A nanobody against a Mos1 transposase HTH domain

The surface covered by the starting nanobody was a largely helical face of the Mos1 transposase HTH domain-containing protein from Aromia moschata, mixing hydrophobic and basic side chains. All structures were computed, and every verdict on binding is a prediction from a modeled interface score rather than a measurement.

Target sequence: MLSVQMKQRVNLKFLVKLGKNFSEVYAMLKEVYGNECLSRTQVFELFKRFKQGCETTEDDLRPGKHGKNW

Starting nanobody: QVQLVESGGGSVQAGGSLRLSCAASGSISSLDSVAWFRQAPGKGREGVAVIIAGKFSYDAVKGRFTISQDNAKNTLYLQMNSLKPEDTAMYYCAAVKAVDSSSSGSPYGGVEYWGQGTQVTVSS

This is the structural model for those sequences.
């Protein structure tokens, strides 16, 4: 079963793709998840990671036409 | 395996309204987040509205657009009011579903779905 933390990570990545900044992402996740929300530090580290991944042309590890996996 | 198909686009005078629909082939309630994006000529794709985890909604156009979903009809909507020529764009329905990372091969476990788009044109 997918955990609430895993679902938050997926939603966080989606929000980064929507072009939201860190403050917006954290506020939106906190609104949805309340006390179950990832810590602000955890969200920040994931946000940085996903933003870097969205802007990076990853090395050619076979990005292919299916390279839209998250 | 979700397919998303947009409809409801068209031409409208400034100040008018349109309602876009996005029909899903699978259960829309099983998706973790759904959104509308748009892409105007010569610009990048931008997010317009999102429903996160079926609960929180956000709209980037200062209250002029409202996203909603009807789980019984398996449809996502975008109500667009007070339309401006700047809203002219191809509008896309999008969604993400969390999946087990072991089955997807991705440590973050998301599958992304996109429709083909519907054109909205707003005249002065």

Numbering is sequential along each chain, without an antibody scheme. All mutations were in the binder, and each variant was compared with its parent, the best design up to then.

1. Y58->V replaced a CDR2 tyrosine that hydrogen-bonded to target K20 and packed against K20 and M28. The mutation was predicted to be neutral, and the parent stayed. Valine kept only the M28 contact, suggesting that the bond to K20 was dispensable.

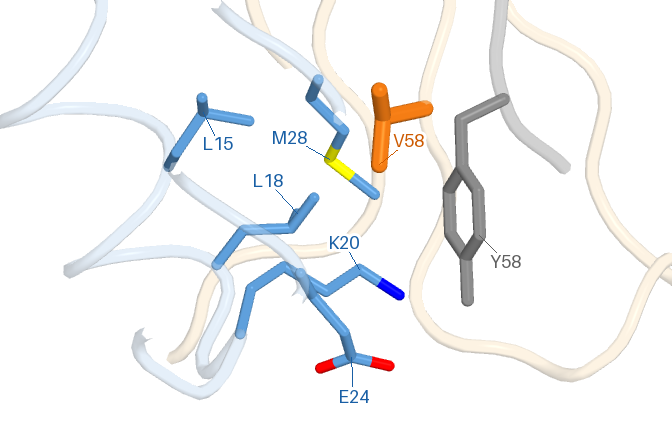
Y58->V near target K20 and M28, with the old side chain gray, the new one orange and target residues blue. In every panel, a dashed line is a polar contact in that particular model; only those that persist from model to model count as bonds in the text.

2. S33->D + Y58->E altered that tyrosine and a CDR1 serine that hydrogen-bonded to target N11 and lay against F14. This variant was far inferior by the score. No reliable pose emerged; a carboxylate beside F14 may have been costly, but the two mutations could not be separated.

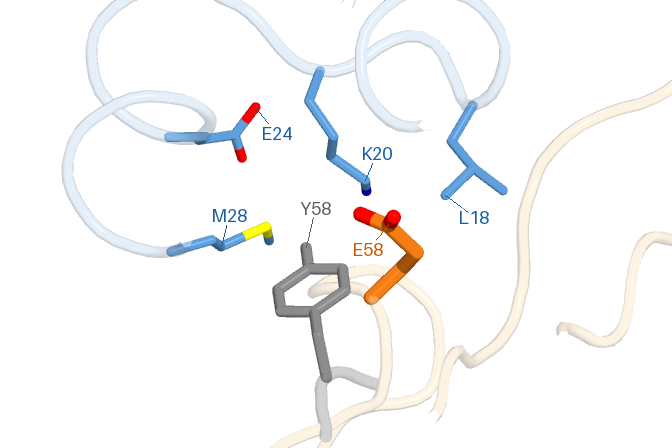
Y58->E laid onto the parent's pose, near target K20, E24 and M28.

3. K97->Y + E112->V changed two CDR3 residues: K97 grazed target V10, while E112 formed a salt bridge with target K17 and a hydrogen bond to W70. The pair was predicted to be deleterious. Its placement was uncertain, though valine could have supplied neither polar interaction.

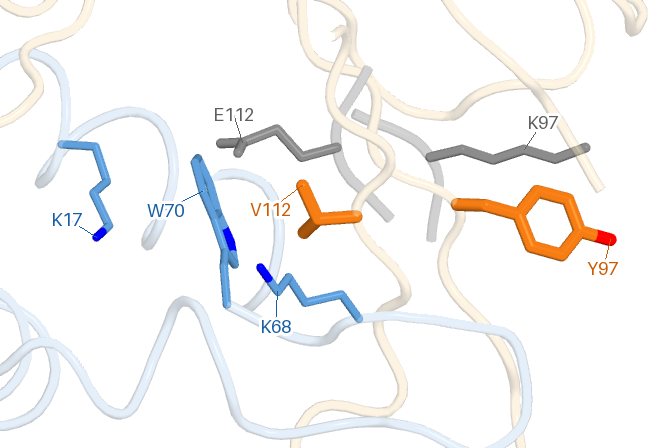
K97->Y + E112->V, with target K17, K68 and W70.

4. G109->Q added a side chain where CDR3 brushed target V10. The score was essentially unchanged. Glutamine also only brushed V10, while the pose shifted and binder I52 lost its contact with target M28.

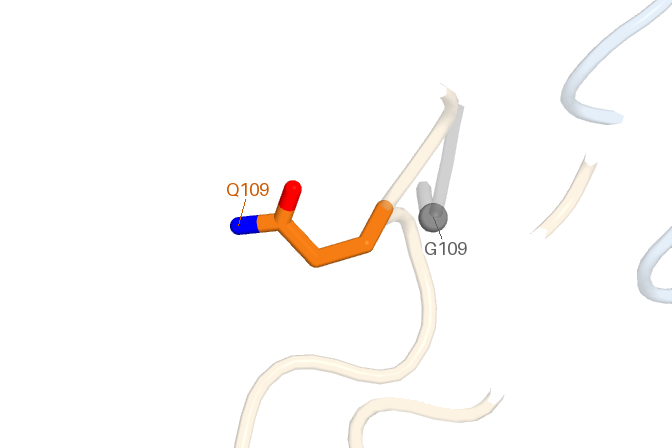
G109->Q with the parent laid onto the new pose and no target residue close enough to draw.

5. V99->L lengthened a CDR3 residue at the fringe of target L2 and M6. It was predicted to be neutral. Leucine remained peripheral, although neighboring binder A98 now reached L2.

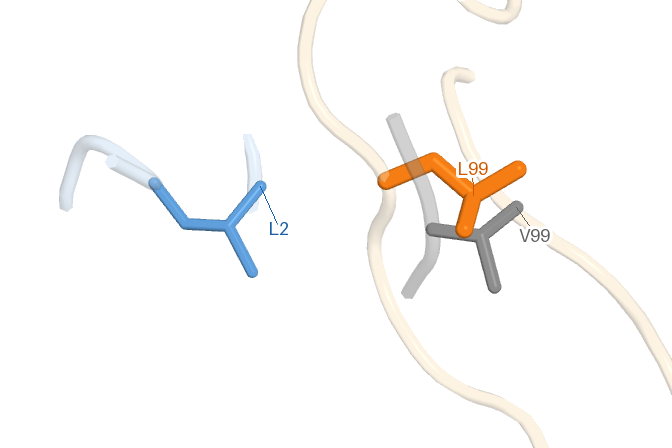
V99->L beside target L2.

6. S33->V + Y108->S replaced the serine bonded to target N11 and a CDR3 tyrosine resting on target R9, R49 and F50. The result was inferior by the score and could not be placed with confidence. Losing either the serine hydroxyl or the aromatic ring might have been responsible.

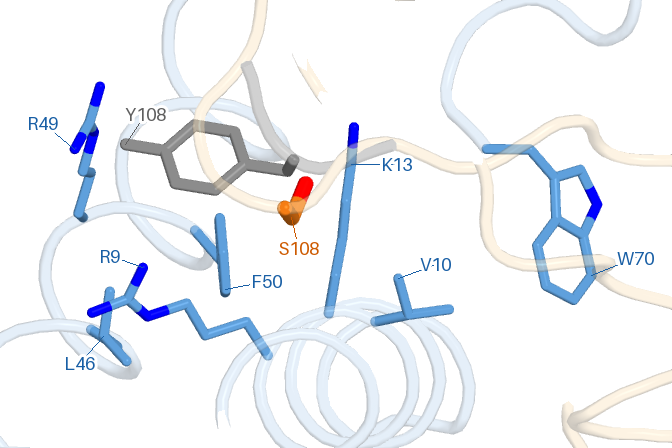
Y108->S near target R9, R49 and F50.

7. E112->Y exchanged the glutamate paired with target K17 and W70 for an aromatic residue. Far superior by the score, this variant became the parent. Tyrosine hydrogen-bonded to the backbone of target V10 and packed against K13, F14, K17 and W70. Binder G47 also gained hydrogen bonds to the target's L18 backbone and K20. A ring lying among aromatics and lysine hydrocarbon chains, with its hydroxyl anchored, apparently outweighed the lost salt bridge.

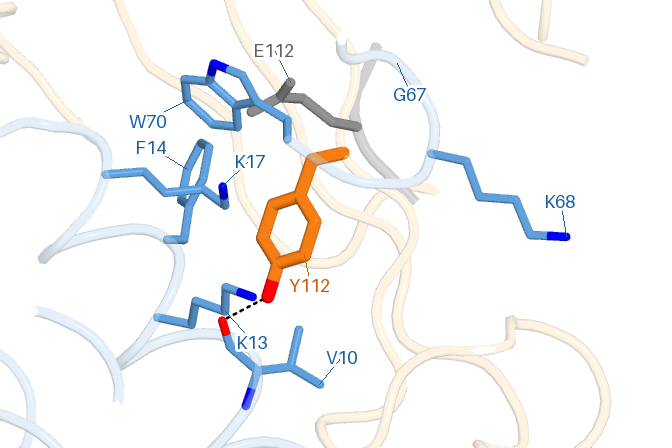
E112->Y among target V10, K13, F14, K17 and W70.

8. D32->E + A98->L extended a CDR1 aspartate salt-bridged to target K7 and a CDR3 alanine touching target V10. The combination was predicted to be beneficial and was carried forward. E32 hydrogen-bonded to target N11 instead, L98 spread across target L2, K7 and V10, and binder V111 met target R62. Broader nonpolar packing and the new bond were both plausible contributors.

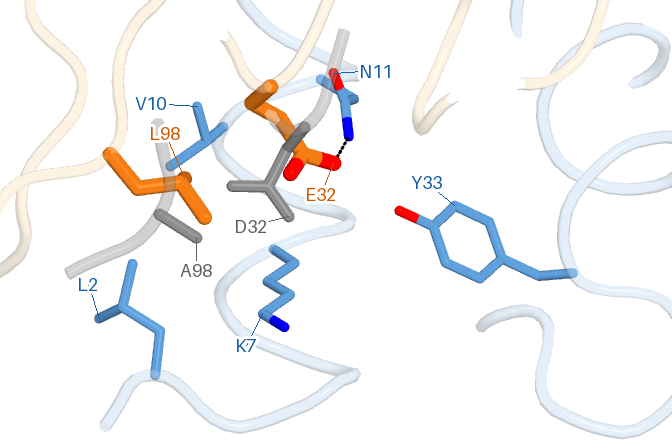
D32->E + A98->L near target L2, K7, V10 and N11.

9. A94->F enlarged an alanine at the base of CDR3 that packed against target F14. The prediction was strongly deleterious. Phenylalanine touched target F14 and W70, but the binder shifted and its G47 lost both hydrogen bonds. The ring probably needed more room than the parent's pose allowed.

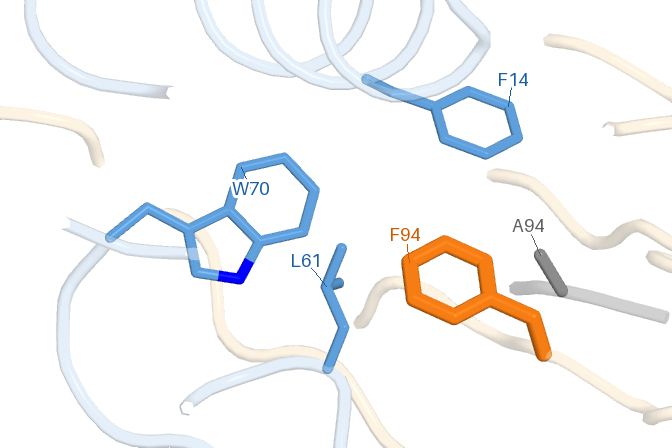
A94->F with target F14, L61 and W70.

10. I52->Y replaced a CDR2 isoleucine nestled against target N11, L15 and V32. By the score it was inferior. Tyrosine reached target M28 and kept V32 but left N11 and L15, and binder V50 lost L15 too. The rigid ring seemed a poorer fit for this hollow.

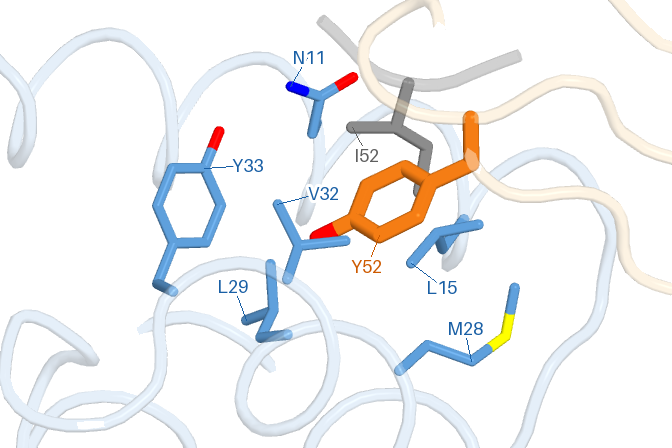
I52->Y near target N11, L15, M28 and V32.

11. I52->L + V99->T revisited that isoleucine along with the valine now skimming target L2. Together they were predicted to be neutral. Leucine retained all three contacts and added target M28, while threonine stayed marginal, consistent with position 52 preferring a medium aliphatic side chain.

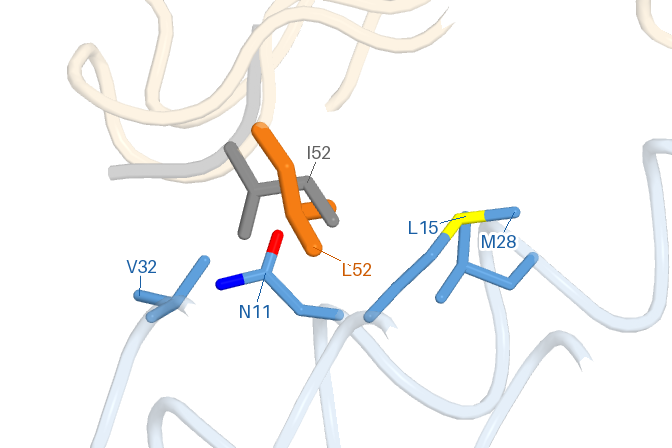
I52->L among target N11, L15, M28 and V32.

12. S33->F + S106->T changed the serine beside target N11 and F14, plus a CDR3 serine that scarcely reached target E58. The variant proved far inferior by the score, with no dependable pose. Crowding by phenylalanine was a plausible cause, although it was not tested alone.

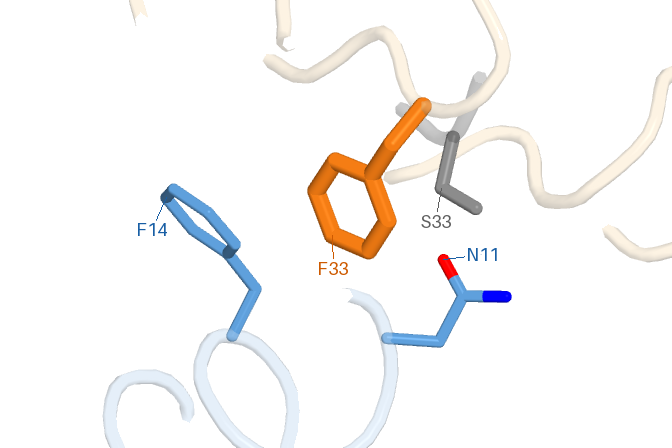
S33->F beside target N11 and F14.

13. Y58->T + V111->N replaced the tyrosine, by now only grazing target M28, and the CDR3 valine packed against target R62. The score hardly moved. Threonine packed on M28 and asparagine found no lasting partner, suggesting that neither original side chain was essential.

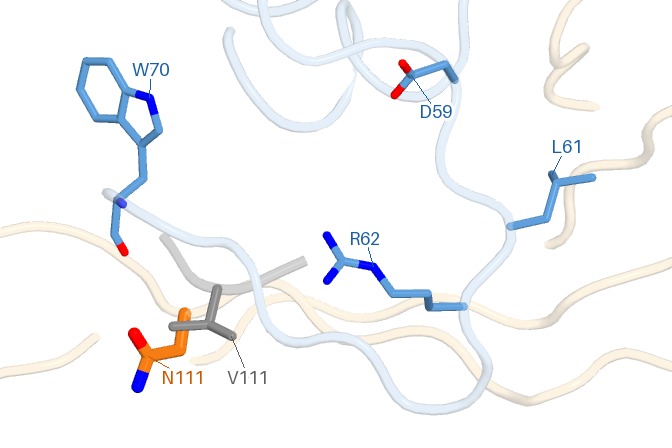
V111->N near target D59, L61, R62 and W70.

14. V111->N alone changed the valine against target R62. It was predicted to be neutral, leaving the parent in place. Asparagine merely brushed R62, so that packing probably contributed little.

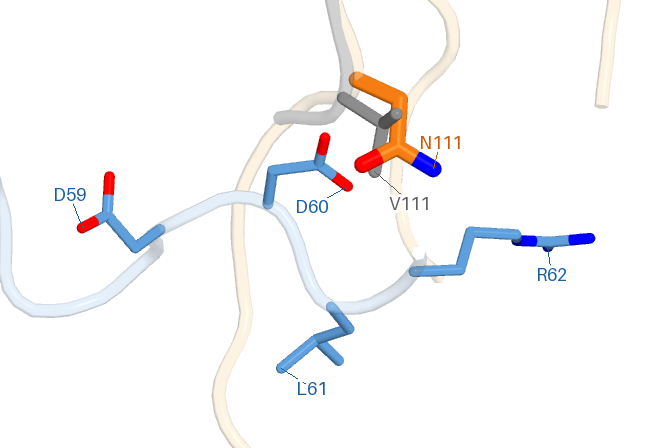
V111->N beside target D59, D60, L61 and R62.

15. L98->I moved the branch point of the side chain covering target L2, K7 and V10. The two designs were comparable by the score. Isoleucine kept all three contacts, which may explain the tolerance, although the pose shifted and binder V111 and W114 lost contacts with the target's C-terminal tail.

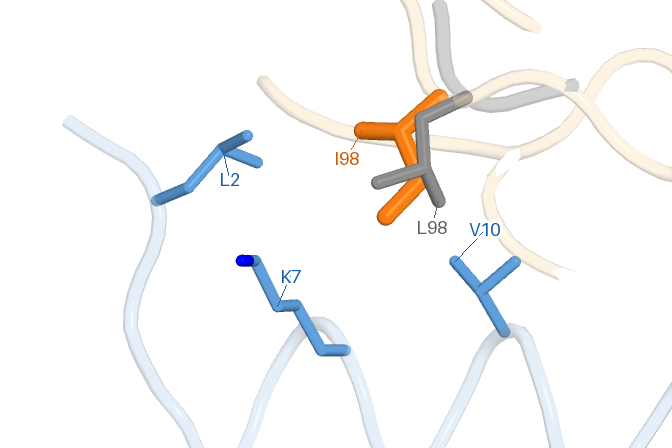
L98->I against target L2, K7 and V10.

16. L98->A + Y112->E restored two starting residues, replacing the leucine on target L2, K7 and V10 and the tyrosine on target V10, K13, F14 and K17. This was predicted to be strongly deleterious. In a shifted pose, glutamate regained the K17 salt bridge, but alanine only skimmed its neighbors. The charge pair apparently could not compensate for the lost packing and backbone hydrogen bond.

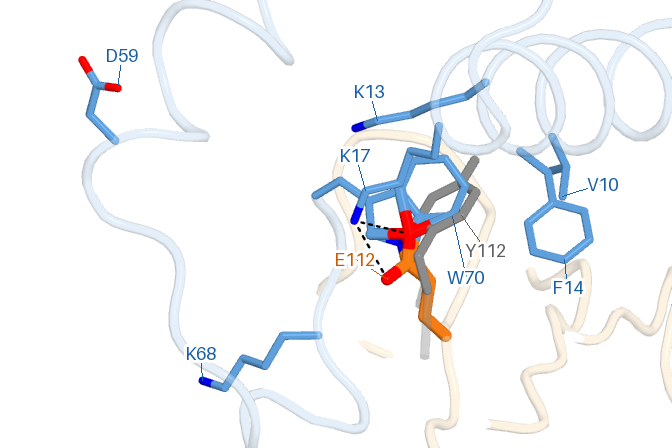
Y112->E near target V10, K13, F14, K17 and W70.

17. G110->H replaced a CDR3 glycine lightly touching target V10 and D59. The score ranked it far inferior. Histidine made no stable contact, the pose moved, and binder V111 and W114 lost tail contacts. Similar losses were tolerated in variant 15, so the contacts left the penalty unexplained; the loop may have needed glycine's flexibility.

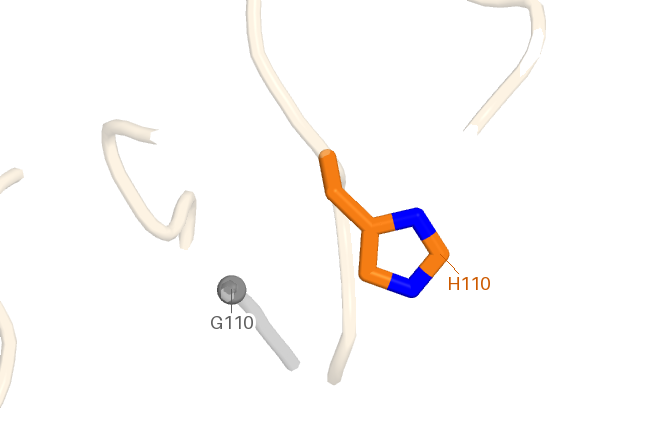
G110->H with the parent laid onto the new pose and no target residue close enough to draw.

18. D100->F + V111->N changed a CDR3 aspartate grazing target M1 and the valine against target R62. The pair was predicted to be beneficial and was kept. N111 hydrogen-bonded to target N69, and binder P107 settled against target S3 and K7, yet F100 had no persistent contact. Since V111->N alone had been neutral, the gain appeared to require D100->F, perhaps through reshaping the loop.

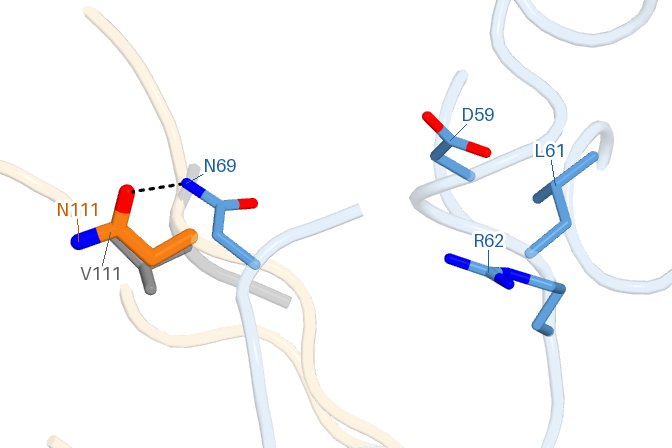
V111->N with target D59, L61, R62 and N69.

Variant 18 was the best overall, carrying D32->E + A98->L + D100->F + V111->N + E112->Y. It was far superior to the start by the score, and its interface was modeled with confidence.

Final nanobody: QVQLVESGGGSVQAGGSLRLSCAASGSISSLESVAWFRQAPGKGREGVAVIIAGKFSYDAVKGRFTISQDNAKNTLYLQMNSLKPEDTAMYYCAAVKLVFSSSSGSPYGGNYYWGQGTQVTVSS

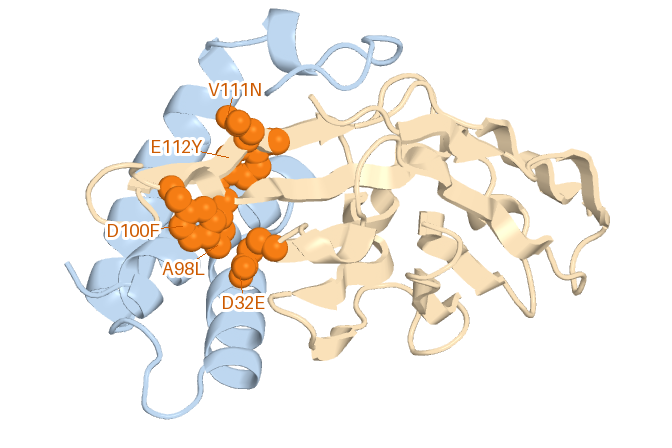
The final complex, with the target pale blue, the binder pale orange and side chains differing from the start as orange spheres.

The predictions favored close packing along the target helix bearing K7, V10, N11, F14 and L18. The clearest preference was for tyrosine at binder position 112, lying among target K13, F14, K17 and W70 and bonded to the V10 backbone. Leucine or isoleucine suited binder positions 52 and 98, while E32 and S33 supplied hydrogen bonds to target N11. Binder G47 anchored the framework at target L18 and K20, and F100 with N111 was favored as a pair. Binder positions 58 and 99 were more forgiving.

The predictions argued against bulky rings at binder positions 52 and 94, and against histidine in place of G110. Every variant replacing binder S33 also fared poorly, though each carried a second mutation. Despite the lysines on this face, the models favored well-fitted packing and hydrogen bonds over preserving the starting salt bridges.